The target was bacterial lipoprotein signal peptidase.

Target sequence: MPQPSNTTVIKATRYWLEHAVIGFNFCPFAKREFVRQSIRYWVSEADKIETALEDLMAAVTELEKDSSIETTLLILPQGFADFDDYLDLLDMANQLMAMQELEGIFQLASFHPDYCFDGQLKNDPANYTNRSPYPMLHLLREASIEKALEFVDDPDAIPERNVEFAREKGADVFKAILSDSLLNKEAD

Starting binder: MWFRRRRGRDRDGFLRPDDEQTPEEAERLRAAWYRVGRRLGLTDEQVERGISAADERLRRALQ

Predicted complex (target, then binder):
Amino acid sequence: MPQPSNTTVIKATRYWLEHAVIGFNFCPFAKREFVRQSIRYWVSEADKIETALEDLMAAVTELEKDSSIETTLLILPQGFADFDDYLDLLDMANQLMAMQELEGIFQLASFHPDYCFDGQLKNDPANYTNRSPYPMLHLLREASIEKALEFVDDPDAIPERNVEFAREKGADVFKAILSDSLLNKEAD
Amino acid sequence: MWFRRRRGRDRDGFLRPDDEQTPEEAERLRAAWYRVGRRLGLTDEQVERGISAADERLRRALQ
């Protein structure tokens, strides 16, 4: 099966970020870093947990050494298409971060094409706040999150707002954005 | 991330509700920790922490 190029993967990811994540304000942090071009798009060749986790640790090292990179999207186009396989990766990634004493310094956010929140039906439009064109792990600096939240009146309300917004919009708008991202439409 | 509401570990979008871990799944995760340990050079203690989590899931699955 042909492998998408790194350019194809990055264009899809940027389109989705601009039109869904930023466009619907699901992550107030994302817009600033998108505009500032401080997001590292790391397209991994990993199709196994151990190689994905190796890339994750390399991404941590990269962030520790290069302050010009505010945050990293570790994108996994070559594996983890099955959401259960992705959740196994995510569980082990979180445990590895804890073992390496990285909690409190870095945080992981999760995105997947078939993302489904615990306790929600698969067709719930709220799932689209975290459905991405490819499986990915978002590596964030806790310090960056803290700074971004200084300008947010009620950060605890963000997830509830996102759920309500997505349900009101309905799934079709998000499906179209994801489909367009995979057709490599240009991010504006 | 933000849906964690501060710092609690939650299921984080994991939807395997009453579908318990099968013994095969738990054994697969246990084996994965050995591979990760070899690849990343984890200490024996770190691998054992991962294995203990996998063994606990297997023990629950068999009950």

All structures and effects on binding were predicted in silico, and none was measured.

## Variant 1: P23E

P23E was predicted to be beneficial relative to the starting binder and became the current lead. Neither proline nor glutamate at this helix 1 position made stable contact with the target. The binder shifted, its R16 losing a salt bridge to target D88 and its V36 losing contact with target M92. These changes did not explain the gain.

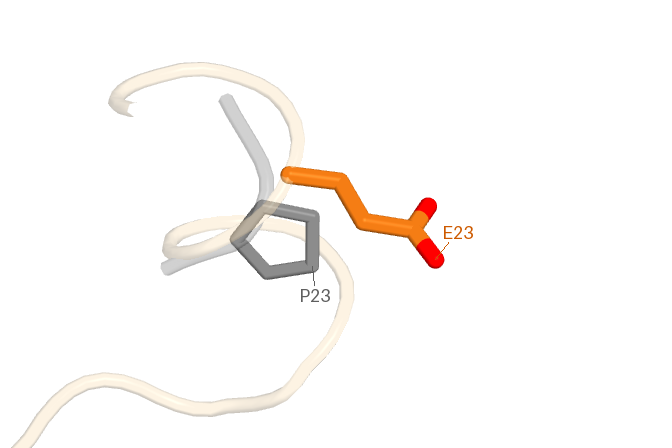
P23E, with the old side chain gray and the new one orange; target residues, blue in close-ups, are too distant to appear here. Dashes in these pictures mark polar contacts in a single prediction; the text counts only contacts that most of the models share.

## Variant 2: F3Y

F3Y was predicted to be neutral and was not kept. In the binder's N-terminal loop, F3 had only grazed target Q107. In a shifted pose, tyrosine packed against target I145 and I158 and hydrogen-bonded to the P155 backbone. Binder W2 also reached target F111, and binder V36 regained target M92, yet the added contacts brought no computed advantage.

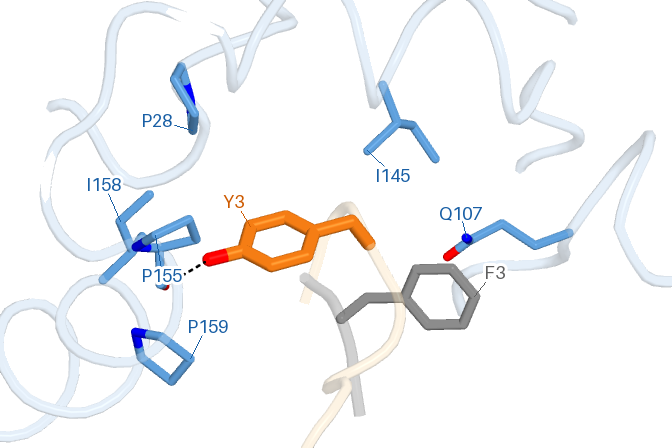
F3Y near target Q107, I145, P155 and I158, with the old binder overlaid on the new pose.

## Variant 3: R4Y/R28Y/V36Y

R4Y/R28Y/V36Y was expected to reduce affinity sharply and was discarded. The variant could not be placed reliably on the target. In the current lead, loop residue R4 lay against target F117, while on helix 1, R28 paired with target D88 and V36 packed against target E50 and L53. Losing the charge at 28 or crowding the site at 36 could have been responsible, but neither was tested alone.

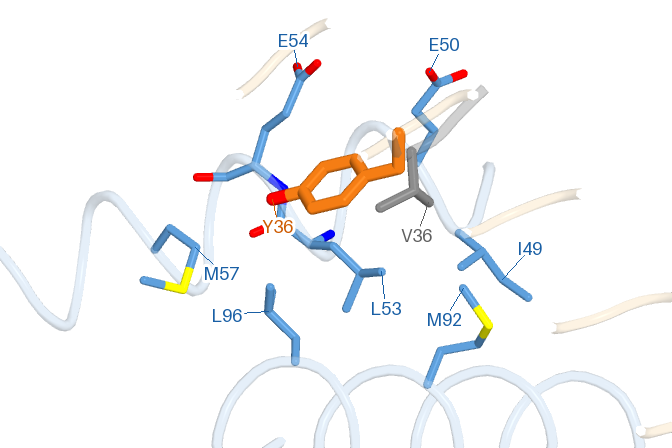
V36Y among target I49, E50, L53, E54 and M92.

## Variant 4: R4I/R6K/A32F/R49K

The combination R4I/R6K/A32F/R49K was predicted to be strongly deleterious, so the current lead stood. No dependable binding mode emerged. Previously, binder R4 and R6 had contacted target F117 and Y115, respectively, and R49 on helix 2 had contacted target M99. On helix 1, A32 had rested against target M92, where a phenyl ring may have been too large, although the accompanying mutations left the cause open.

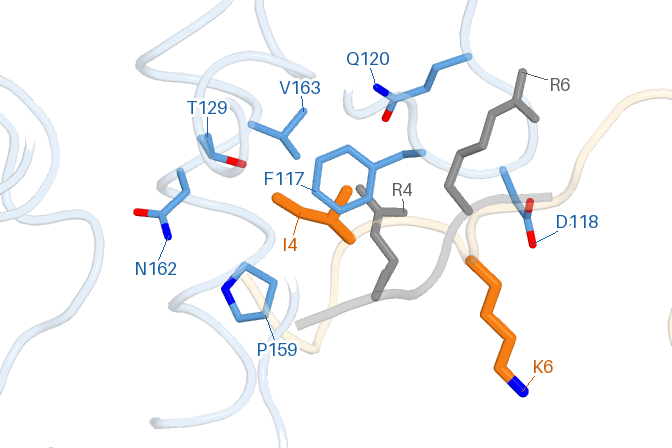
R4I/R6K near target F117, D118 and P159, with the variant overlaid on the earlier pose.

## Variant 5: E25D/Y34R/R49E

E25D/Y34R/R49E was expected to enhance affinity, and all three mutations were carried forward. On helix 1, E25 had sat near the likewise negative target D88. The shorter aspartate made no lasting contact in the shifted pose, which may have eased repulsion. Binder position 34 stayed off the interface, and position 49 packed against target M99 despite its charge reversal. Their individual contributions were not separated.

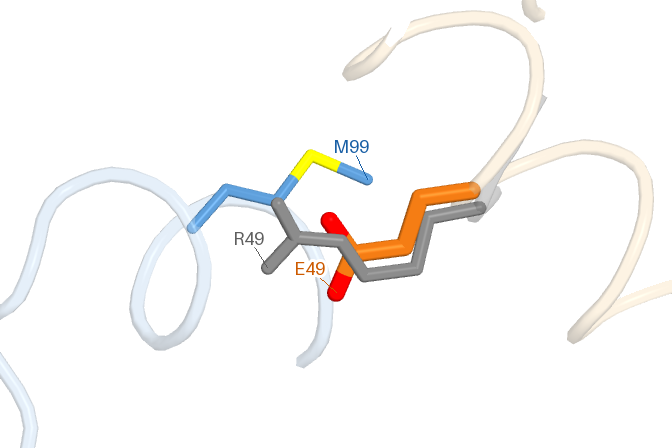
R49E beside target M99.

## Variant 6: R6D/E27R/E48A/S52A

For R6D/E27R/E48A/S52A, the predicted effect was beneficial, making this the current lead. Binder R6 had only brushed target Y115, whereas the new aspartate packed against target F117. Binder positions 27, on helix 1, and 48 and 52, on helix 2, had no stable target contact before or after. The loop contact may have helped, as may alanine's preference for helices.

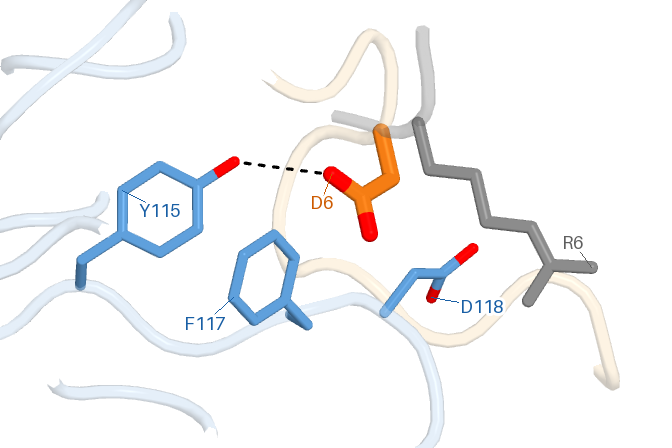
R6D with target Y115, F117 and D118.

## Variant 7: T22A/A54V/D55N

T22A/A54V/D55N was predicted to be beneficial and was adopted. None of these helical positions engaged the target with either side chain. Elsewhere, binder M1 gained contact with target C27, and binder R39 with target T51. Meanwhile, binder A53 left target Q95, and binder R57 lost its packing and salt bridge with target D91. Any benefit appeared indirect, with no clear cause in the contacts.

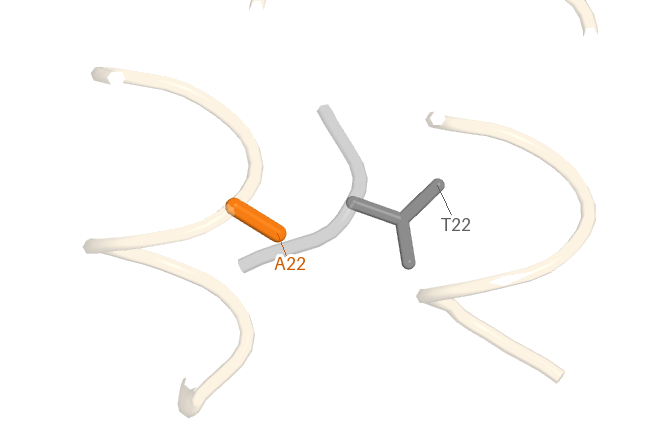
T22A, with no target residue near enough to show.

## Variant 8: R5K/R7E/F14L/L40P

R5K/R7E/F14L/L40P was expected to reduce affinity greatly and was rejected. On helix 1, L40 had packed against target L53, E54 and L96. Proline kept none of this and may have distorted the helix, as neighboring R39 also lost its packing against target E50 and T51.

In the loop, R7E removed a salt bridge to target D91, F14L loosened contact with target D84, and M1 left target C27. Binder K5 gained packing and a backbone hydrogen bond with target Q107, and binder A32 reached target I49, but these evidently did not compensate.

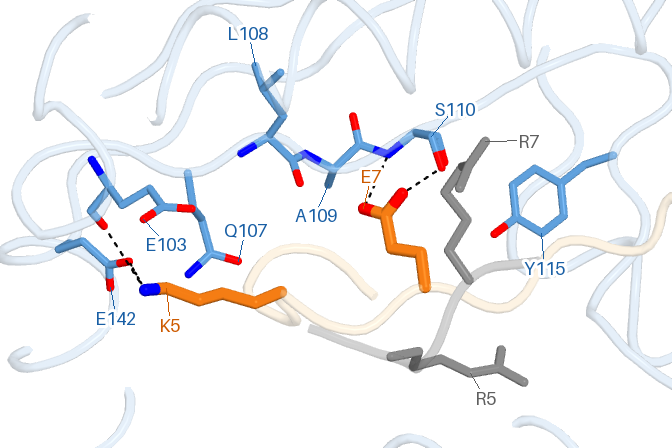
R5K/R7E near target Q107, S110 and Y115, with the old binder overlaid on the new pose.

## Variant 9: W33F

On its own, W33F was predicted to be strongly deleterious, and the tryptophan was retained. From helix 1, W33 had spanned target M92, Q95 and M99, whereas the phenylalanine variant had no reliable placement. The smaller ring probably could not cover this methionine-rich surface as the indole did, so aromatic character alone seemed insufficient.

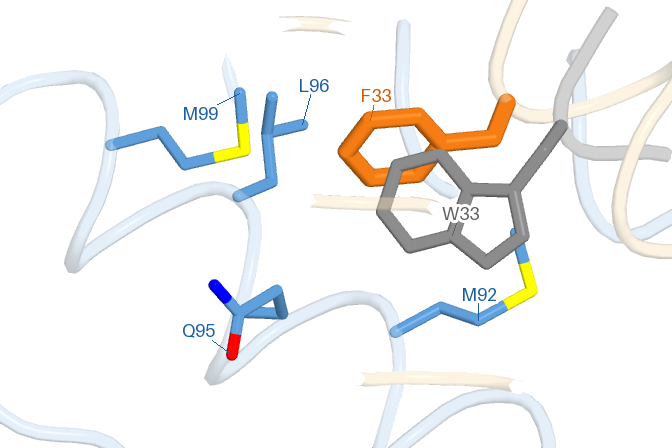
W33F against target M92, Q95, L96 and M99.

## Variant 10: R4K/F14N/A32G/L40K

With R4K/F14N/A32G/L40K, affinity was expected to fall steeply, and nothing was carried forward. The complex could not be modelled with confidence. In the current lead, binder R4 only grazed target Q107, while binder F14 and A32 packed against target D84 and M92, respectively. Glycine at 32 would remove the packing methyl group and could loosen helix 1. Lysine at 40 would bring a charge toward target L53 and L96. Both were plausible causes, but neither was isolated.

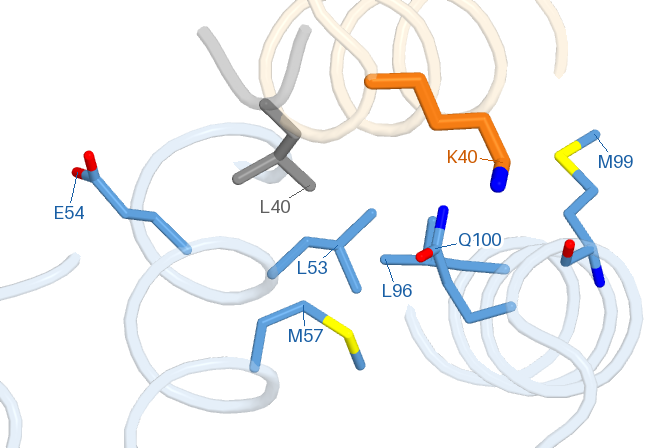
L40K near target L53, E54, M57 and L96, with the variant overlaid on the earlier pose.

## Variant 11: D6E/R7S/G8L

The loop mutations D6E/R7S/G8L were predicted to be neutral and were set aside. Binder position 6 lost its marginal contact with target F117, and position 7 its salt bridge to target D91. The new L8 packed against target Y115, while binder M1 exchanged target C27 for T129. Either the gains offset the losses or these contacts mattered little.

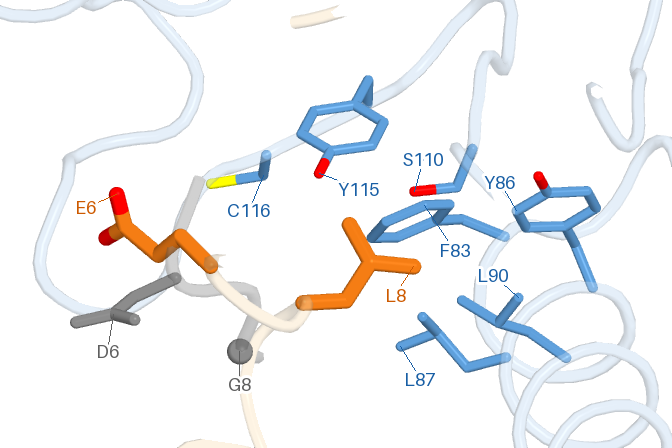
D6E/G8L near target L87, L90, Y115 and C116.

## Variant 12: R7P/G8E/E23I/D25H

R7P/G8E/E23I/D25H was expected to leave affinity about unchanged, and the current lead remained. Binder position 7 traded its salt bridge for packing against target L90 and Y115. Binder H25 packed against target D88 and hydrogen-bonded to it, while binder E8 and I23 had no stable partners and M1 lost target C27. Again, the R7 salt bridge looked replaceable.

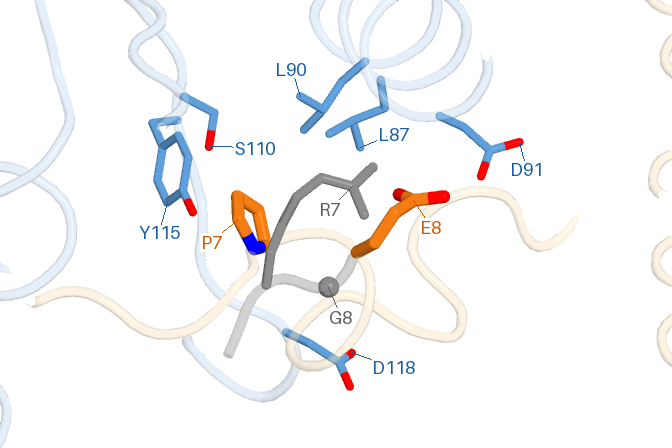
R7P/G8E with target L90, D91, Y115 and D118.

## Variant 13: R4I/L29R/R39K/L40I

A deleterious effect was predicted for R4I/L29R/R39K/L40I, which was dropped. At the end of helix 1, K39 kept the salt bridge to target E54 but lost target T51, and I40 kept target E54 and L96 but lost L53.

Binder I4 gained packing against target P159, binder R29 formed salt bridges with target D88 and D91, and binder R57 switched from D88 to D91. Poorer fit at 39 and 40 may have outweighed the new interactions, although the mutations were only assessed together.

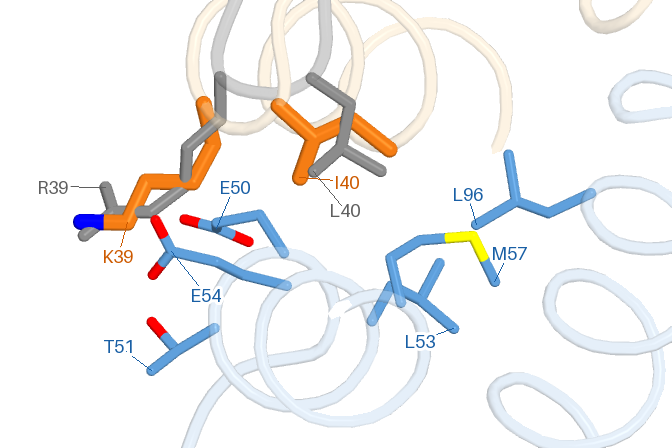
R39K/L40I with target E50, T51, L53, E54 and L96.

## Variant 14: M1V/R5I/R39H

M1V/R5I/R39H was expected to reduce affinity and was not retained. Binder M1 had nestled among target L17, C27, L73, F111 and H138, whereas the shorter valine only skimmed target C27 and L140. At binder position 39, histidine replaced the salt bridge to target E54 with a hydrogen bond and lost target T51. Either change could have accounted for the decline, despite new packing of binder I5 against target P159 and a backbone hydrogen bond between binder R4 and target Q107.

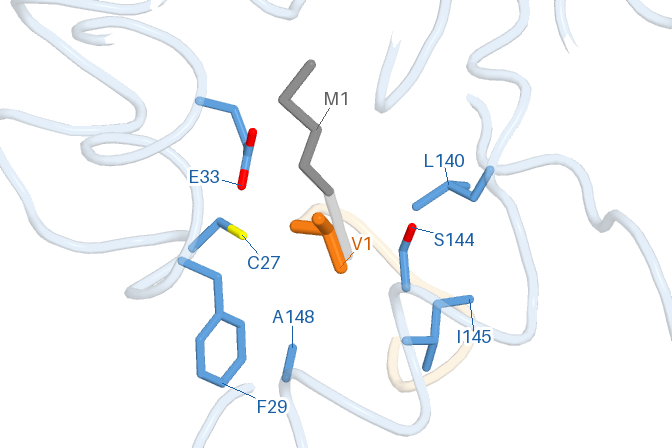
M1V near target C27, F29 and L140, with the old binder overlaid on the new pose.

## Variant 15: W2R

The prediction for W2R was neutral, leaving the current lead in place. Binder W2 had packed against target C27, while arginine found no stable partner. As the pose shifted, binder M1 lost target C27 and binder F3 lost target L149. Unlike W33, this loop tryptophan appeared dispensable.

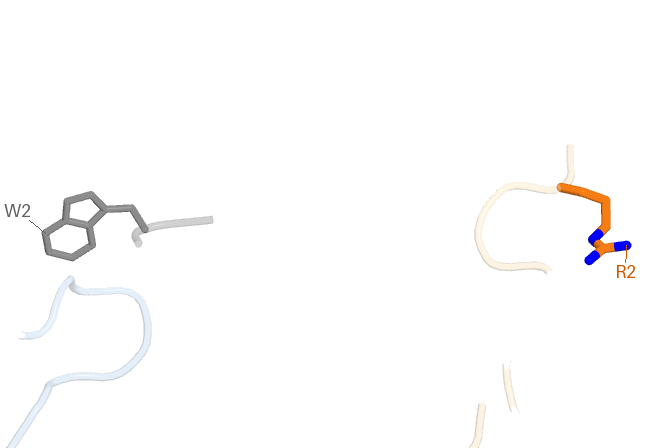
W2R, with the old binder overlaid on the new pose and no target residue near enough to show.

## Final design

Variant 7 was the best design overall and was predicted to bind far better than the start. It carried R6D/T22A/P23E/E25D/E27R/Y34R/E48A/R49E/S52A/A54V/D55N. Most of these mutations lay outside the confidently modelled interface, so direct contacts explained little of the improvement.

Final sequence: MWFRRDRGRDRDGFLRPDDEQAEEDARRLRAAWRRVGRRLGLTDEQVAEGIAAVNERLRRALQ

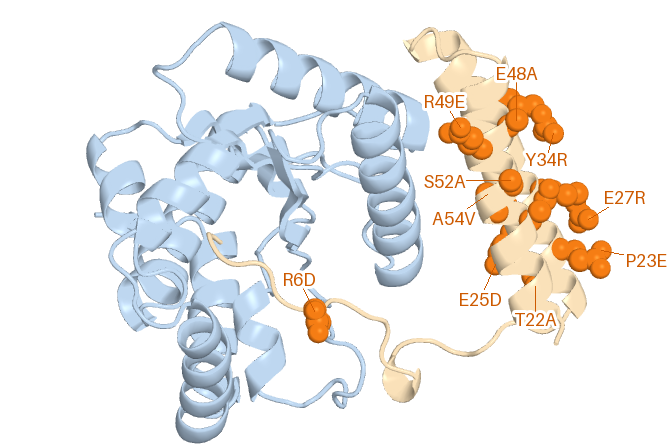
The final complex, with the target pale blue, the binder pale orange and side chains that differ from the start shown as orange spheres.

## What the target wants from a binder

The predictions favored a hydrophobic face on binder helix 1, laid against target L53, M92, L96 and M99. The clearest requirement was tryptophan at binder position 33, where even phenylalanine was strongly disfavored. Evidence from combined mutations also supported a small alanine at 32, a compact valine at 36 and leucine at 40.

Around this face, the favored designs matched target acids with arginines, pairing binder R28, R35 and R39 with target D88, E50 and E54, respectively, although R35 was never varied. A long hydrophobic side chain at binder position 1 appeared to suit the patch around target L17, L73 and F111. Binder loop positions 2, 3, 7 and 8 tolerated substitution, and extra contacts there brought no predicted gain.

Subject to the uncertainty of grouped mutations, the predictions argued against aromatic bulk at binder positions 32 and 36, glycine at 32, and proline, lysine or isoleucine at 40. They likewise favored keeping binder M1, R28 and R39 intact and keeping acidic side chains clear of target D88.